# Mutating a minibinder against an Aquimarina immunity protein

The starting design was a helical minibinder of 71 residues, set against the strands and loops of an Immunity protein 52 domain-containing protein from an unclassified Aquimarina.

Target: MANTITQINVIWKGRKQTLKECTESFLIFLERLKLYDPCFSTWYETGDSRKKGLENKLVYEYNYIKNKFCSNCKDNDYPKYDFDIRFWNGGLKDSLSYGISASLGGDGRIGNSICNLTFPYEGEIYEHYRIQENWEQLLELFIDHWQPDQYRDFNDQLVEL

Starting design: MFEKMLRVAEPFVPGYEPFVERLSRGDTSVLSQLTNRELDEIVEKLEKEDLSPDEVMMYQLLVAERERRRQ

The two are predicted to dock like this:
Amino acid sequence: MANTITQINVIWKGRKQTLKECTESFLIFLERLKLYDPCFSTWYETGDSRKKGLENKLVYEYNYIKNKFCSNCKDNDYPKYDFDIRFWNGGLKDSLSYGISASLGGDGRIGNSICNLTFPYEGEIYEHYRIQENWEQLLELFIDHWQPDQYRDFNDQLVEL
Amino acid sequence: MFEKMLRVAEPFVPGYEPFVERLSRGDTSVLSQLTNRELDEIVEKLEKEDLSPDEVMMYQLLVAERERRRQ
């Protein structure tokens, strides 16, 4: 049986980047994702509970995204390890929830850079993206933006580019 | 039953039930969604819990993934 979660996951060797570069890249990516499919337009922060996360909606602004990567950093700072960020759609229940996450800007010491979209396991979004053709089209957007070294295929197996 | 693992994963993983289910079967591909910081935090939180034997196995997979990323 195929797994109950499908993801898009692109991975690359550390590309040392400043906070500004990570912020600009991620914001551009989110705008591209939103234009691609409106189901990826409204995001919320995570928190100690679903209710806490739902209090904080993502704002498509440079300073908001920068602050989520690092609240006490200057634009030209490099991370000690990397800059990371995570959002989710605010789904009413676990099976309808999906999320976007990234580790960016590091030199690879604590791990490769990633960008991941985890799909829900029921509902219209699940039904659309469980179709491999639709999944592959979205993967192309991730590959175009991030220029990764590897990705997880439709069966979650690592593929080298 | 994976009570502690589920509770620890919930803040980080939007599909945490299937995440834990797959990890309990040894499927480490689900760990790909975790940022490097999230992986560290989950490991640290689990170290403070009284884990069941199945949760210990999942904890060990998480630790192994963290070590792999540091290679």

All structures and outcomes here came from computational predictions of the complex and its interface, not from measurements.

Binder residues S32 to E38, running from helix 3 into helix 4, lay across the target's strands, with hydrogen bonds to target N9, S101 and S103 and salt bridges to target D84 and R86. Binder P14, in a loop, rested on target W88, and the start of binder helix 2 met target D94 and Y121.

## Round 1: P18->A

With P18->A, the design was expected to be a much stronger binder. Near the start of helix 2, alanine kept proline's contact with target Y121 and added a backbone hydrogen bond to target D94. Proline has no backbone NH to donate, so freeing that group probably explained the gain. This design became the parent, the basis for further mutations.

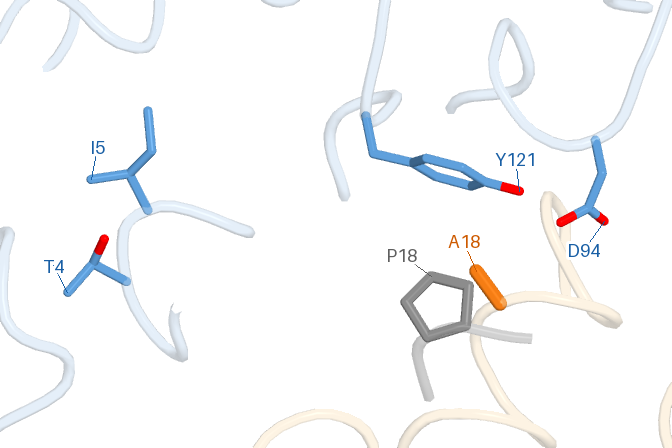
P18->A beside target D94 and Y121, with the old side chain gray, the new one orange and target residues blue. Dashes in these pictures mark polar contacts in a single prediction; the text follows the consensus of the predictions, so the two can differ.

## Round 2: S32->F

Computed binding went up with S32->F in helix 3. Serine had hydrogen-bonded to target R152; phenylalanine instead lay against target Q7 and R152 and kept the backbone bond to target N9. The broad ring plausibly covered those long side chains better. Binder S29 also gained a backbone bond to target Q7, and the mutation was carried forward.

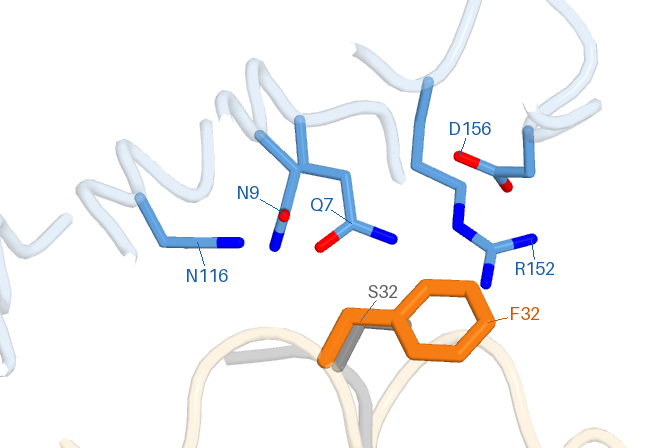
S32->F among target Q7, N9 and R152.

## Round 3: L34->Q

L34->Q was predicted to be tolerated, without benefit. Leucine and glutamine alike only grazed target R86 and I114 from this loop position, so there was apparently little direct contact to lose. The parent kept leucine.

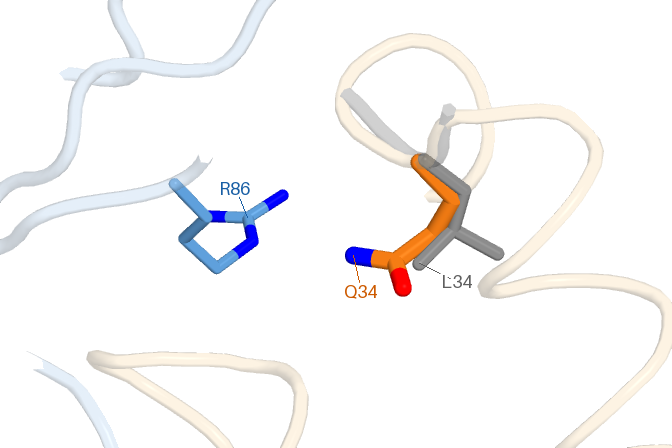
L34->Q near target R86.

## Round 4: F12->Y

The predicted effect of F12->Y was neutral, and it was not adopted. This loop residue bonded to target R86 through its backbone in both versions, and the added hydroxyl found no partner on the target.

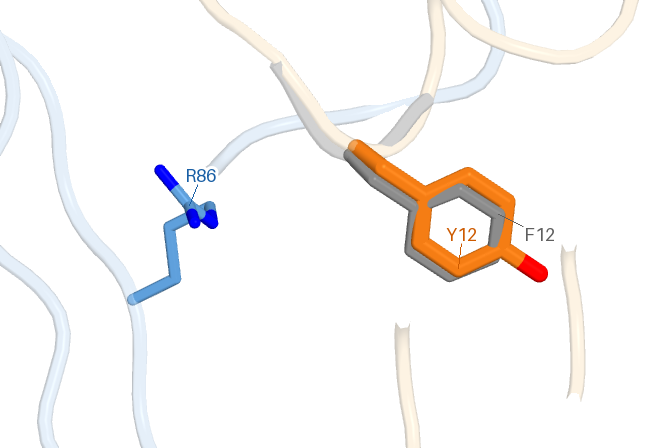
F12->Y with target R86.

## Round 5: F32->K

F32->K was predicted to be severely damaging and was dropped. The ring's packing against target Q7 and R152 disappeared, as did the backbone bond to target N9. Lysine also set a positive charge beside target R152, so repulsion probably compounded the loss.

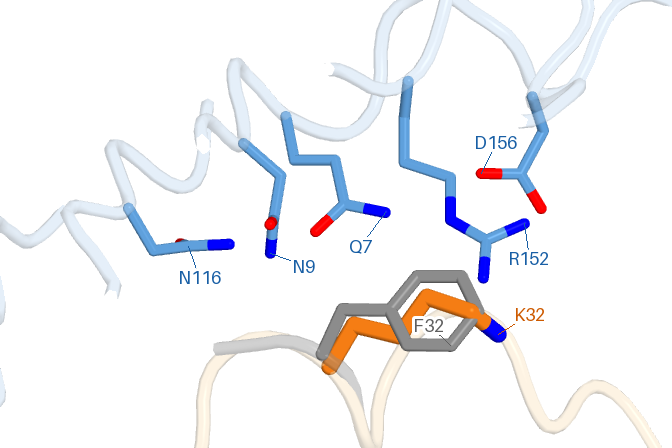
F32->K with target Q7, N9 and R152.

## Round 6: R22->S

Computed binding held steady with R22->S in helix 2. Arginine had touched target M1 and I5 and bonded to the backbone of target N3, whereas serine hardly reached them. These contacts with the target's N-terminus seemed dispensable. The parent was unchanged.

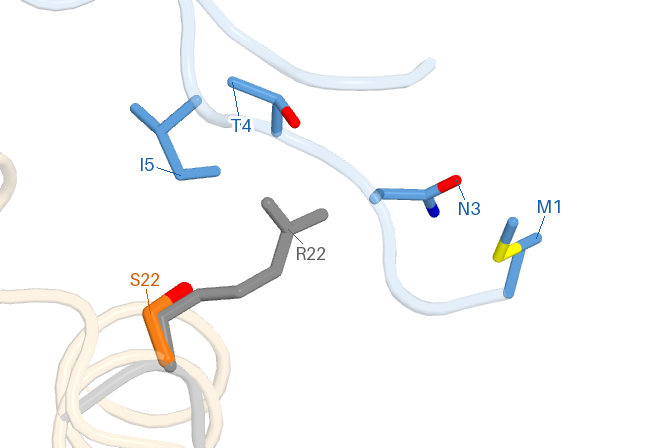
R22->S beside target M1, N3 and I5.

## Round 7: E10->A and F32->E

Together, E10->A and F32->E underperformed the parent in silico, and neither was kept. In helix 1, alanine gave up a contact with target S49. At binder position 32, glutamate replaced ring packing with hydrogen bonds to target Q7 and N9 and a salt bridge to target R152, but sat near the negative target D156. The new polar bonds may not have repaid the lost packing and added repulsion, though neither mutation was tested alone.

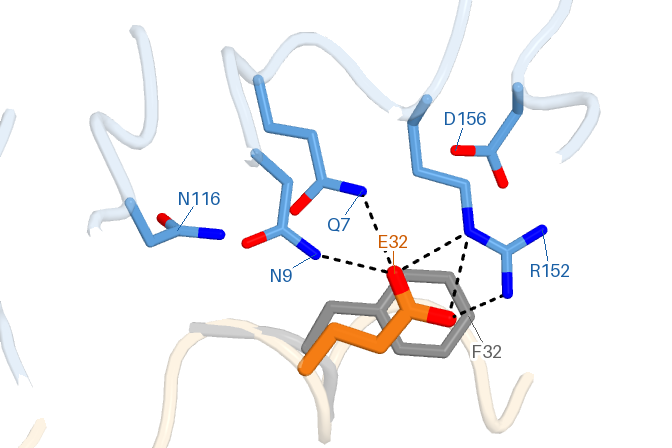
F32->E among target Q7, N9, R152 and D156.

## Round 8: E21->R and R37->Q

Computed binding fell sharply with E21->R and R37->Q, and the pair was discarded. Binder position 21 merely loosened its contact with target M1. In helix 4, glutamine still touched target D84 but lost arginine's salt bridge to it, along with contacts to target N72 and Y81. Losing that charge pair was the likelier cause, although the round did not isolate it.

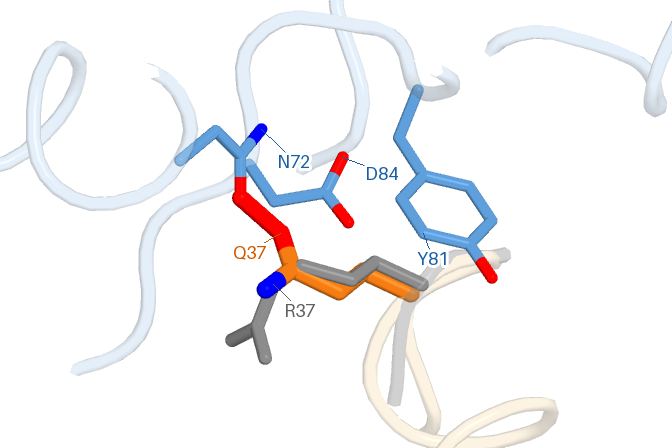
R37->Q with target N72, Y81 and D84.

## Round 9: R22->V

R22->V performed on a par with the parent in silico and was set aside. Valine gave up arginine's packing and hydrogen bond at the target's N-terminus and only brushed the surface. As with serine, this suggested that the position contributed little.

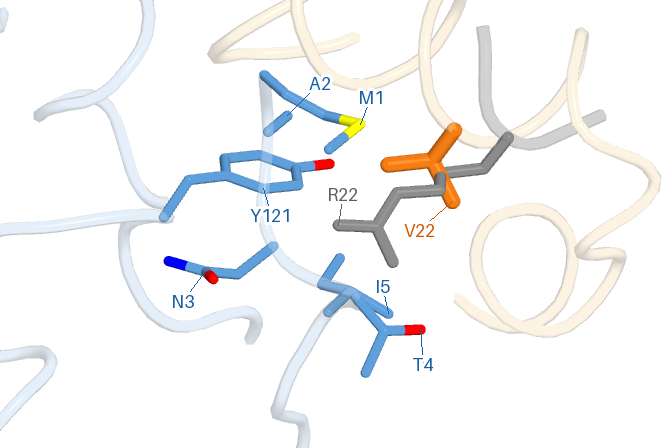
R22->V near target M1 through I5 and Y121.

## Round 10: P14->H

P14->H left computed binding about where it was. Histidine kept the contact with target W88, extended along target S97, Y98 and G99, and bonded to the last one's backbone. However, backbone bonds from this position to target R50 and from binder Y16 to target D94 were lost. Gains and losses may have cancelled, and proline stayed.

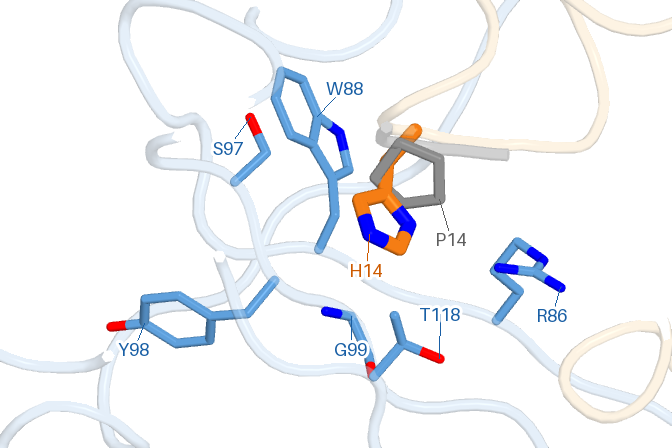
P14->H beside target W88, S97, Y98 and G99.

## Round 11: A18->P

The reversal A18->P had a negative predicted effect. Proline still met target Y121 but lost the backbone bond to target D94 and a contact with target M1. This supported the inference from round 1 that a free backbone NH mattered here, and alanine was retained.

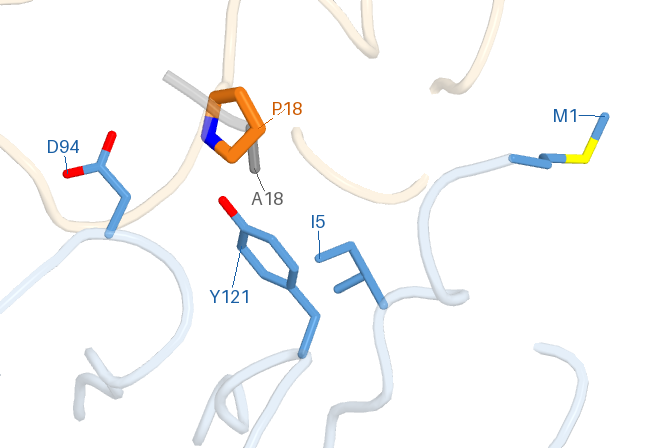
A18->P with target M1, D94 and Y121.

## Round 12: E21->F and R22->N

The combination of E21->F and R22->N was expected to bind about as well as the parent. Both positions went from packing against the target's N-terminus to skimming it, again suggesting an undemanding edge of the interface. Neither mutation was taken forward.

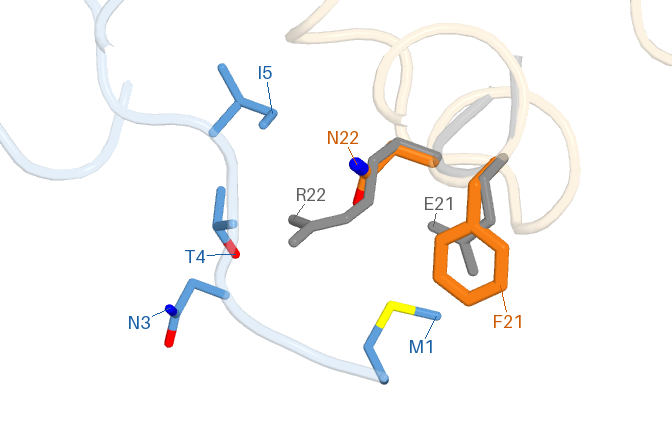
E21->F and R22->N near target M1, N3 and I5.

## Round 13: L34->D

With L34->D, the design was expected to be a far weaker binder. Leucine had scarcely touched the target and aspartate made no lasting contact, so direct contacts did not explain the result. The binder did adopt a different pose. Since neutral glutamine had been tolerated, the short, charged side chain may have disturbed the loop between helices 3 and 4. Leucine remained.

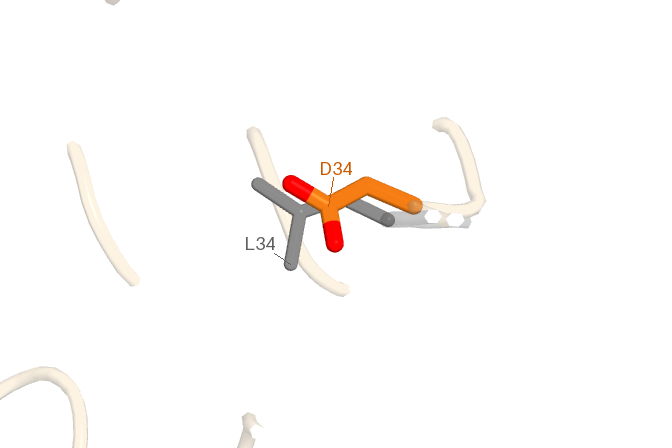
L34->D, with the old binder laid onto the new pose and no target residue near enough to draw.

## Round 14: Q33->N

Q33->N underperformed badly in silico and was rejected. Asparagine kept the backbone bonds to target R86 and S101, and traded packing on target T118 for hydrogen bonds to target R86 and T118. Nearby, binder F32 lost its bond to target N9, and binder N36 its bond to target D82. A side chain one carbon shorter may have satisfied itself by pulling its neighbours out of place.

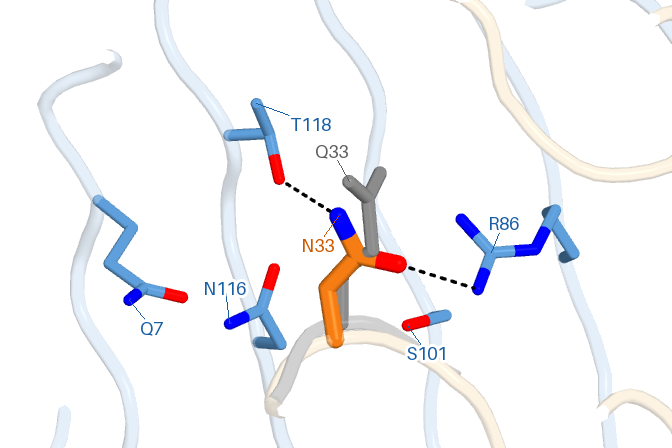
Q33->N among target R86, S101, N116 and T118.

## Round 15: S29->P

S29->P was predicted to be tolerated but brought no gain, so serine stayed. Proline preserved both the backbone bond to target Q7 and the contact with target D156. Unlike the bond at binder position 18, this one presumably used the carbonyl, which proline still offers.

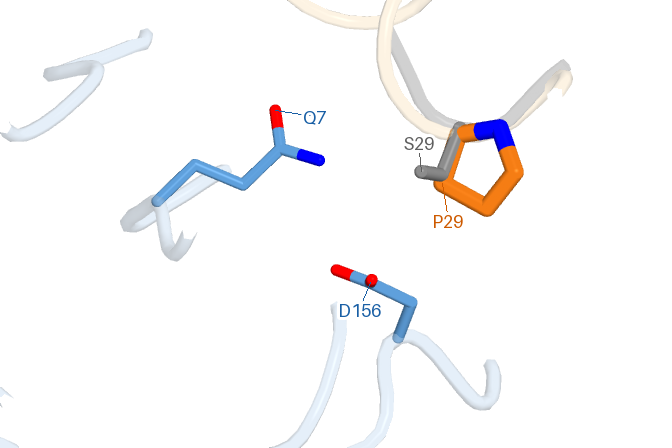
S29->P with target Q7 and D156.

## Round 16: E10->R and E41->R

The design carrying E10->R and E41->R outperformed the parent in silico. Binder position 10 moved from touching target S49 to resting against target D48 and bonding to its backbone. Binder position 41, previously without steady contact, came lightly against target N72 and D75. Replacing negative charges with positive ones near acidic loops plausibly helped, but neither mutation could be credited alone. Both entered the parent.

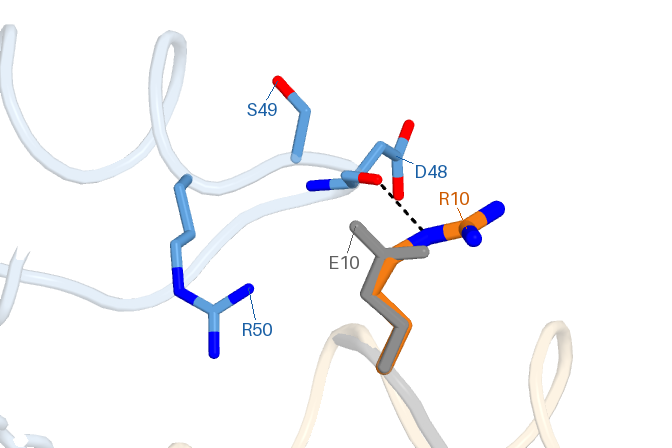
E10->R beside target D48, S49 and R50.

## Round 17: E38->H

The predicted effect of E38->H was strongly negative, and glutamate was kept. Histidine stayed against target R86 but lost the salt bridge, while binder F32 lost its backbone bond to target N9. The salt bridge was apparently worth more than any relief of glutamate's repulsion from target D84.

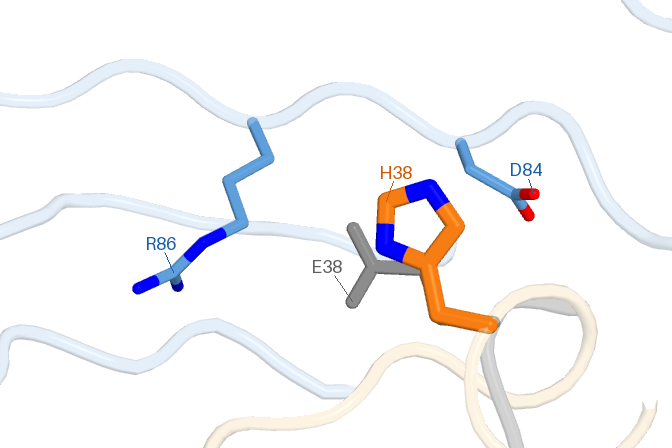
E38->H with target D84 and R86.

## The resulting design

The best design carried P18->A, S32->F, E10->R and E41->R. It was expected to be a much stronger binder than the starting design, and its interface was predicted with confidence.

Final sequence: MFEKMLRVARPFVPGYEAFVERLSRGDTSVLFQLTNRELDRIVEKLEKEDLSPDEVMMYQLLVAERERRRQ

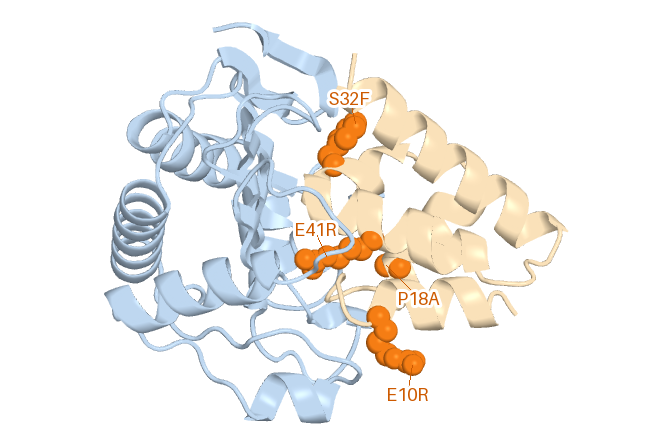
The whole final complex, with the target pale blue, the binder pale orange and side chains that differ from the start as orange spheres.

## What this target wants from a binder

The predictions favored a closely fitted binder segment from position 32 to 38 across the target's strands. Phenylalanine suited position 32, against target Q7 and R152, and position 33 preferred glutamine to the shorter asparagine. Binder R37 and E38 complemented the charges of target D84 and R86, though the evidence for R37 came from a double mutation. Binder T35 and N36 supplied further hydrogen bonds but were never varied.

Outside that segment, the predictions favored alanine at binder position 18, its backbone free to bond to target D94, and arginines at 10 and 41, tested only as a pair. Binder positions 12, 14, 22 and 29 accepted the substitutions tried without improving.

The predictions argued against proline at binder position 18, lysine and possibly glutamate at 32, aspartate at 34, and giving up either central salt bridge. Extra hydrogen bonds did not raise computed binding when they came at the expense of existing packing or backbone bonds.